A lone tryptophan sat on a β-strand of our target, a PaaI family thioesterase from Enterobacteriaceae, with leucines and arginines on the strands around it. This was the surface offered to a nanobody. None of these binders was made or assayed, so every structure and outcome is a prediction.

The target sequence: MFSEHPDGSVCADYTANHRHQGYTGLLHGGMTSTLLDAAMTHCLFMQGVQALTAELTVRFISPVCTGDKLMVCARLLGQRRGIYLLEAWLTKGQQQTVARATAKFIVPSQDIALAHR

The starting nanobody: EVQLVESGGGLVQPGGSLTLSCAASGSTISDYSSAWYRQAPGKKRELVAGIAYNGDALYADSVKGRFTISRDNAKNSVYLQMNSLRAEDTAVYYCAVLTIYYKKFSHWGQGTLVTVSS

A model of the two together, with the target as the first chain:
Amino acid sequence: MFSEHPDGSVCADYTANHRHQGYTGLLHGGMTSTLLDAAMTHCLFMQGVQALTAELTVRFISPVCTGDKLMVCARLLGQRRGIYLLEAWLTKGQQQTVARATAKFIVPSQDIALAHR
Amino acid sequence: EVQLVESGGGLVQPGGSLTLSCAASGSTISDYSSAWYRQAPGKKRELVAGIAYNGDALYADSVKGRFTISRDNAKNSVYLQMNSLRAEDTAVYYCAVLTIYYKKFSHWGQGTLVTVSS
């Protein structure tokens, strides 16, 4: 569950699951990327924006073990004419950043938005 | 702890230019995203421009093409170049360094006043 902070960032807890591991005992990098993207998507949703990921850049900093208790957070950095720039980060414990991301999101055209309703 | 000092505000005529500076100390800002916000009297604080830790930048529509955010890592500083200023740009401008610590996600300066008036 995502919570919203007074500065507009959103955060959620996540426990790394063995069903999403890559190498034995390690969380798959694809799952890390999904968590980061989901946090940014939710950040926009809480602000009334429904947008699609156009570009996602992920930096993997430390491996994540299954069973690790993580927090994923995201915030809006900028916006312009249907384009949104966000960042997200994934931490273990209070201060250990294990991954971070930036993304550009775009608001789809009227036709595409109606089709996905 | 990150300490931020904004400078460069002042009174300027419409069409003029100002450069706002935000000098950081207490931590290196090259690993963090930064942003400029502004707050006009009676209005909510608004995001003007952001620059991500990897250098990507995006601007509010109201300032796009007129304002440029930049970071100088050697001087540990963030800048906002403001050109073609208009009366509606009058506000207190705040620099923010956007940290990723669990309990404190942002550090703010005290603000610098920009007044655009004839």

Residues were numbered sequentially along each chain, without an antibody scheme. In the starting model, the binder's CDR3 set I100 and F105 against that tryptophan, W89, and used its backbone to hydrogen-bond with target R75. CDR2 lay across target L85 and T102, while framework D61 formed a salt bridge with target R80. Each variant was built on the best design so far, which I'll call the reference, and compared with it.

## Variant 1: A57T/Y102P

Binder A57 grazed target L85, and Y102 had no steady partner. With A57T/Y102P, the design ranked far lower and could not be placed reliably on the target. Both new residues restrict the backbone, so either might have distorted its loop.

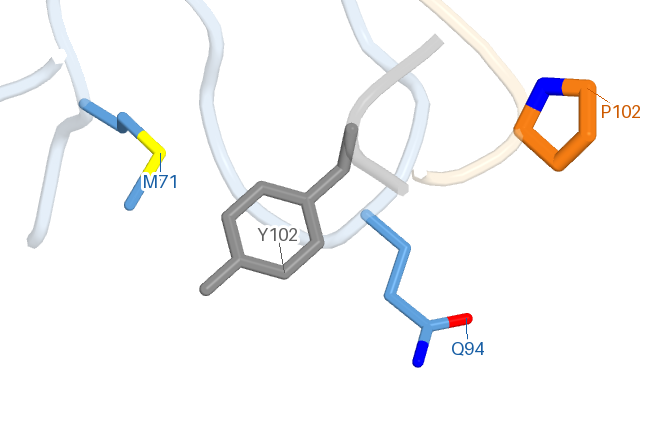
Y102P overlaid on the earlier pose near target M71 and Q94, with the old side chain gray, the new orange and target residues blue. In every panel, a dashed line is a polar contact in that particular model; only those that persist from model to model count as bonds in the text.

## Variant 2: G50A/I100L

Binder G50 brushed target L77, while I100 rested on W89 and T97. G50A/I100L ranked about level and was not kept. The added methyl met L77, and the leucine held W89 while trading T97 for R100, perhaps an even exchange.

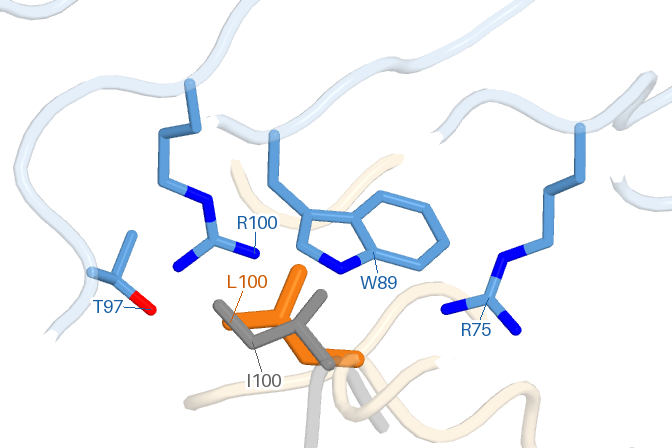
I100L among target R75, W89, T97 and R100.

## Variant 3: D56Y/T99Q

D56Y/T99Q replaced an aspartate lying against target L85 and a threonine whose backbone bonded to target R75. It ranked much lower. No dependable pose emerged, leaving the cause open.

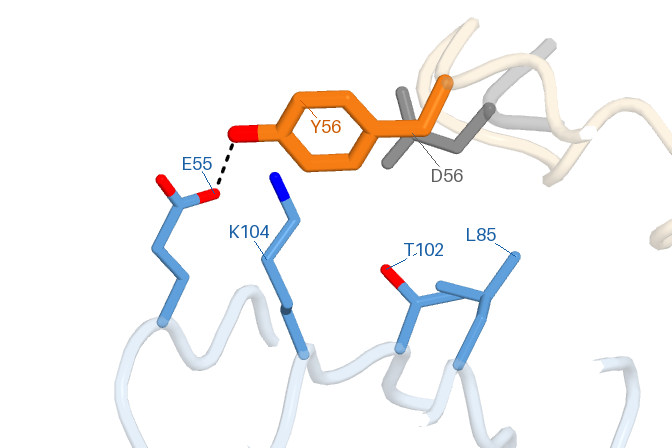
D56Y beside target L85, T102 and K104.

## Variant 4: Y101N/K103Y

In CDR3, Y101 leaned on target Q95, and K103 just reached Q94. The pair Y101N/K103Y ranked far lower. Its placement was uncertain, so contacts could not tell us which substitution mattered.

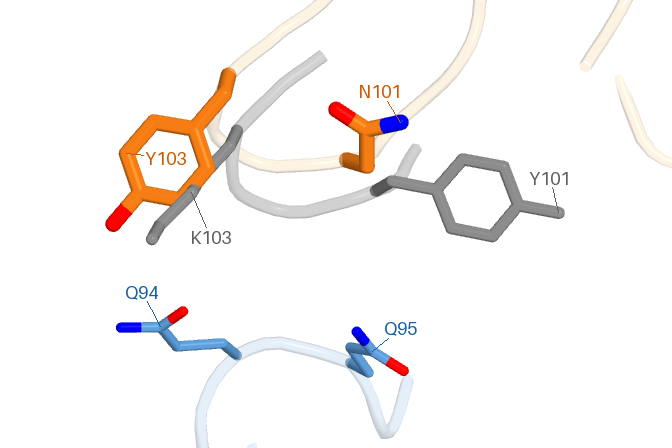
Y101N/K103Y near target Q94 and Q95.

## Variant 5: Y102P

Here Y102P came alone, replacing the tyrosine that lacked a steady contact. It ranked lower, without a reliable pose. The drop was smaller than in variant 1, suggesting that A57T had added harm there.

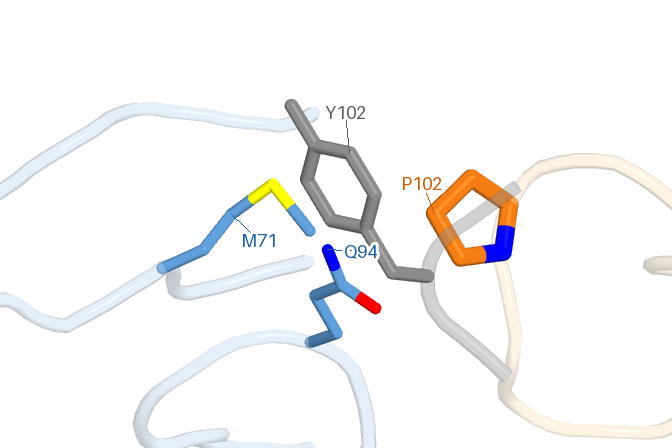
Y102P near target M71 and Q94.

## Variant 6: A57T/Y101S

A57T/Y101S altered the alanine skimming target L85 and the tyrosine against target Q95. The result ranked far lower, with no trustworthy pose. Both variants carrying A57T had now fallen steeply, though neither isolated it.

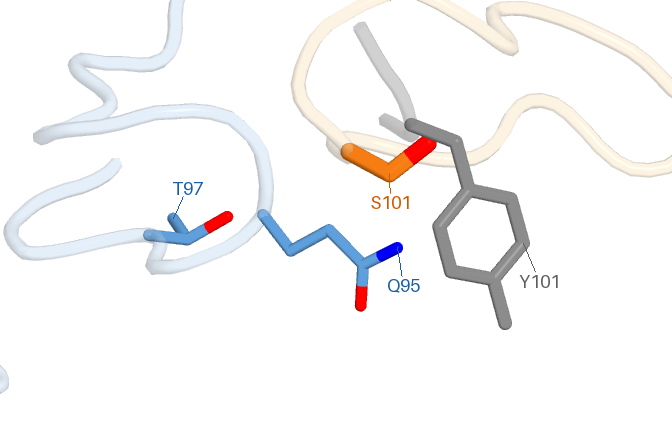
Y101S beside target Q95 and T97.

## Variant 7: L58G/Y102P

Binder L58 covered target G78 to R80 and I83 to L85, whereas Y102 held nothing steadily. L58G/Y102P ranked far higher and became the reference.

The binder shifted. Its G50 and Y59 made backbone-to-backbone hydrogen bonds with target L77 and Q79, D56 gained a salt bridge to K104, and P102 settled against T91 and Q94 to Q96. Hydrogen bonds from binder D31 and N54 were lost. Since the proline alone had hurt, removing the leucine probably let the backbones approach, giving a pose that suited proline. A side chain with many contacts can still be in the way.

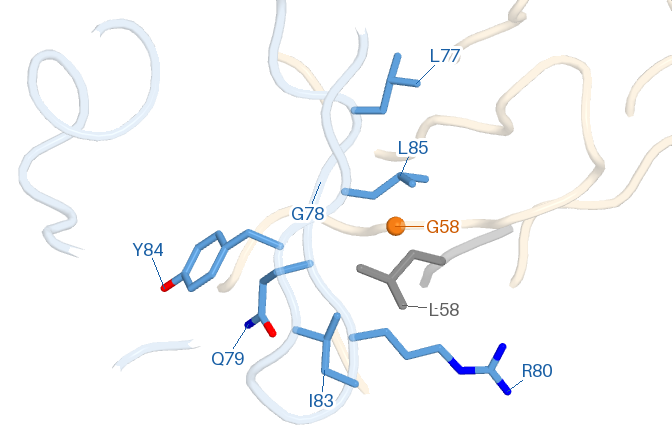
L58G facing target L77 to R80 and I83 to L85.

## Variant 8: Y59S/S106Y

Binder Y59 bonded to the backbone of target Q79, and S106 lightly touched D7 and R75. Y59S/S106Y left the ranking essentially unchanged, and the reference stayed. Serine preserved the backbone bond, suggesting the ring was dispensable. Y106 packed and hydrogen-bonded against D7, with no net benefit for the pair.

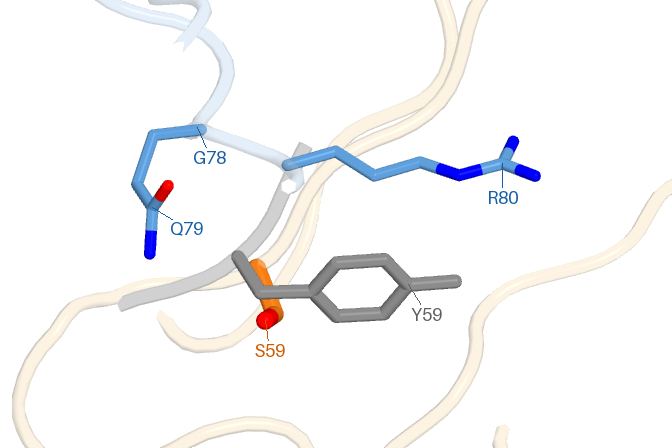
Y59S alongside target G78, Q79 and R80.

## Variant 9: N54S

N54S shortened a CDR2 residue that now only grazed target T102. It ranked higher and was carried forward. The serine found no steady partner, although CDR3 gained contacts with target R75, T97 and Q94. Nothing at position 54 itself explained the rise.

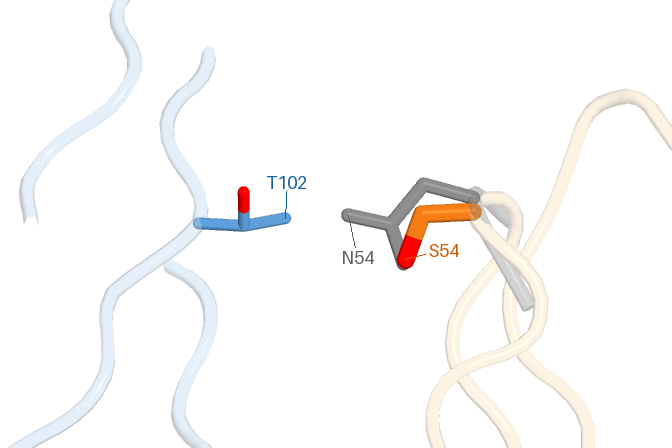
N54S near target T102.

## Variant 10: Y59F/T99Q

Binder Y59 and T99 both bonded through their backbones, to target Q79 and R75 respectively. Y59F/T99Q ranked lower. Phenylalanine retained its bond, but glutamine exchanged R75 for a hydrogen bond to E87 and contact with W89. Binder Y37 and S106 also lost interactions with target D7. The new contacts apparently did not repay these losses.

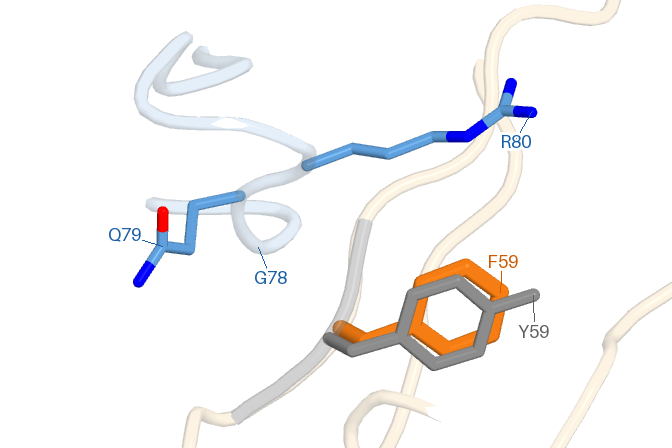
Y59F alongside target G78, Q79 and R80.

## Variant 11: A52F

A52F put a ring where alanine had lightly met target L77 and L85. This ranked much lower. The phenylalanine reached L77, L85, L86 and T102, but binder S33, D56 and F105 lost their packing against L77, L85 and H5 respectively. The ring probably acted as a wedge.

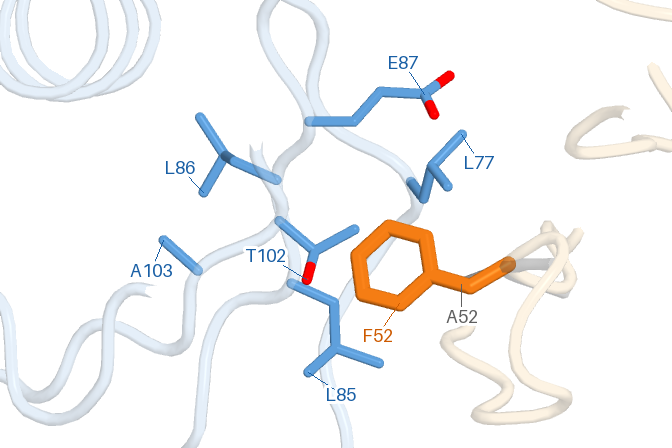
A52F among target L77, L85, L86 and T102.

## Variant 12: T99K/F105P

The backbones of binder T99 and F105 both held target R75, and the F105 ring nestled among H5, D7, C11 and W89. T99K/F105P ranked far lower and had no credible pose. Losing the ring, or bringing a positive charge near the arginine, could each have been responsible.

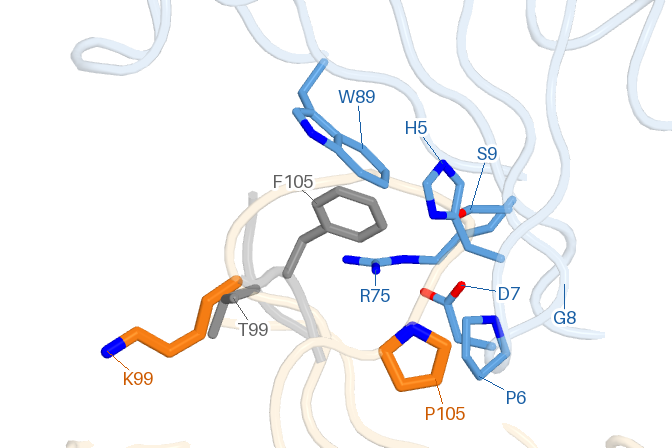
T99K/F105P overlaid on the earlier pose, near target H5, D7, R75 and W89.

## Variant 13: G50V

Binder G50 paired its backbone with that of target L77. On its own, G50V ranked far lower. The binder could not be positioned with confidence, plausibly because a branched side chain blocked that close approach.

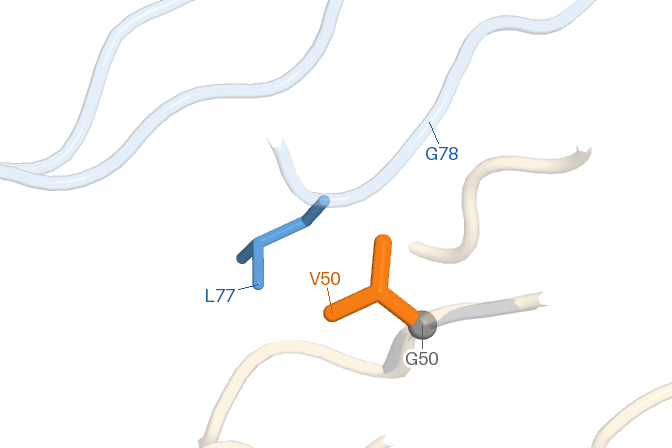
G50V overlaid on the earlier pose, beside target L77 and G78.

## Variant 14: G50S

G50S gave the same glycine, bonded to target L77, a small polar side chain. It ranked lower. Serine still touched L77 and bonded to its backbone, but the backbone-to-backbone pairing disappeared, as did binder Y37's hold on target D7. Alanine had been tolerated in variant 2, before the shift, so the newer pose seemed to leave less room.

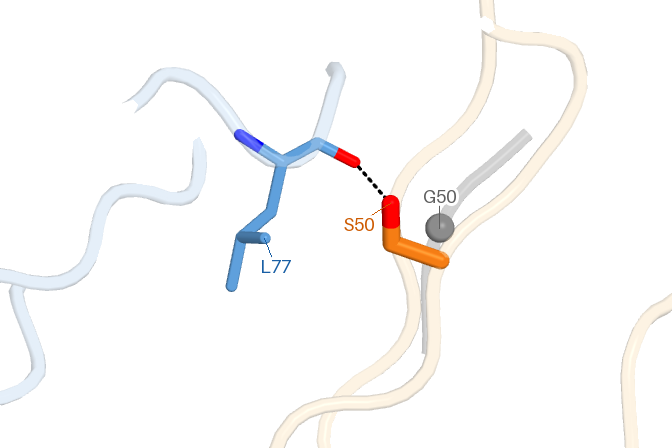
G50S beside target L77.

## Variant 15: T99N/Y101A

Binder T99 supplied a backbone bond to target R75, while Y101 by now only skimmed T97. Together, T99N/Y101A ranked lower. Asparagine kept the bond, yet neighboring L98 lost its own to R75, and P102 slipped off Q96. Either substitution may have altered the loop's shape.

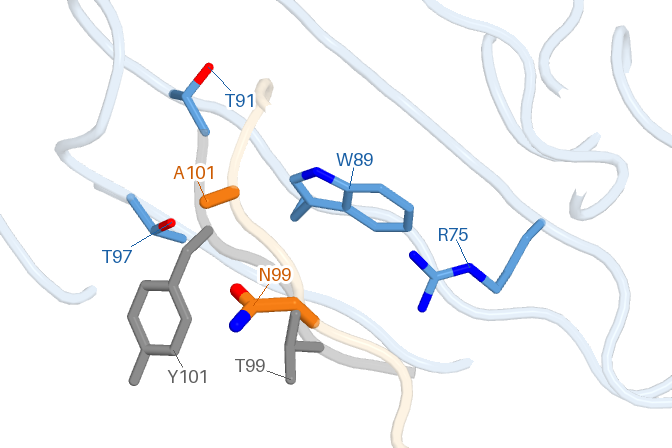
T99N/Y101A near target R75, W89, T91 and T97.

## Variant 16: G58M

Binder G58 made only glancing contact with target L77 to Q79 and L85. With G58M, the design ranked far lower and lacked a reliable pose. Methionine, like the original leucine, probably held the backbones apart.

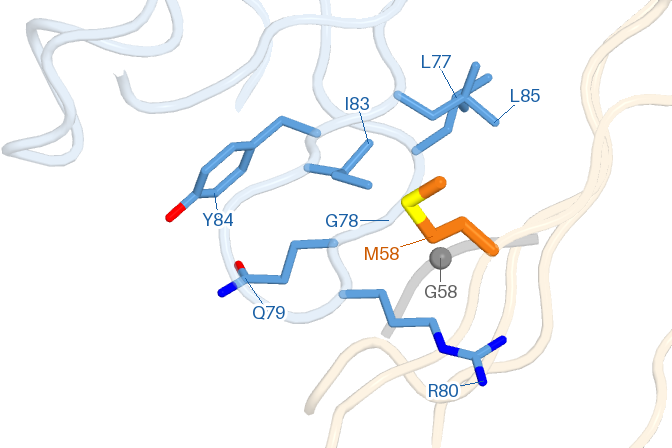
G58M facing target L77 to R80 and I83 to L85.

## Variant 17: Y53D/I100D

Binder Y53 lay on target R100 and T102, while I100 contacted W89, T97 and R100 and bonded to T97 through its backbone. Y53D/I100D ranked lower. Both aspartates formed salt bridges with target R100, but the earlier packing vanished and P102 lost some contacts. Charge pairs, which compete with water, likely could not replace that buried surface.

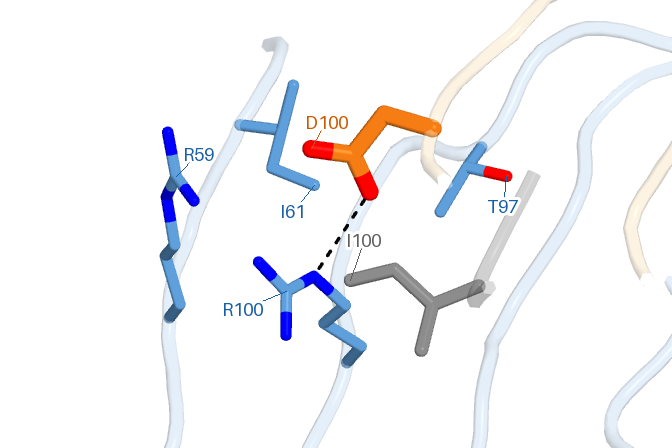
I100D near target T97 and R100, with the old binder overlaid on the new pose.

## What the target favored

The best design was variant 9, carrying N54S/L58G/Y102P. It ranked far higher than the start, and its interface was predicted with moderate confidence.

Its sequence: EVQLVESGGGLVQPGGSLTLSCAASGSTISDYSSAWYRQAPGKKRELVAGIAYSGDAGYADSVKGRFTISRDNAKNSVYLQMNSLRAEDTAVYYCAVLTIYPKKFSHWGQGTLVTVSS

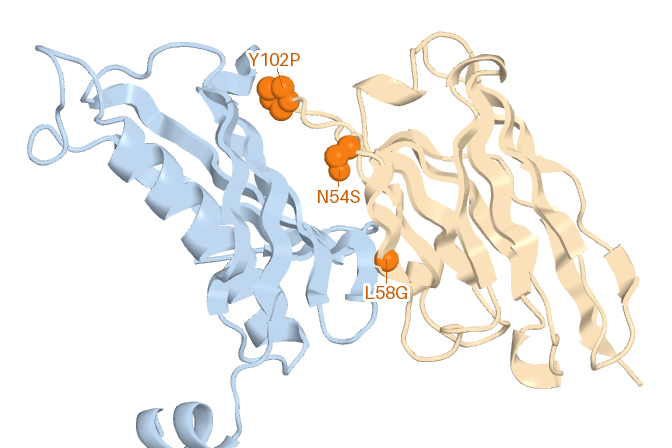
The final complex, with the target pale blue, the binder pale orange and side chains differing from the start as orange spheres.

So what should you take away? The predictions favored a close backbone approach to target L77 through Q79, with glycine at binder positions 50 and 58 and a small residue at 52. Position 59 kept its backbone bond with each side chain tried. Serine was preferred to asparagine at 54, and acidic D56 paired with target K104.

Around target W89 and R100, the favored design used hydrophobic or aromatic residues at binder positions 53, 100 and 105. Its backbone at 98, 99 and 105 held target R75, and proline at 102 suited it when accompanied by glycine at 58. The predictions argued against bulk at 50, 52 or 58 and, less directly because those substitutions came in pairs, against replacing T99 or Y101 or trading packing for charge.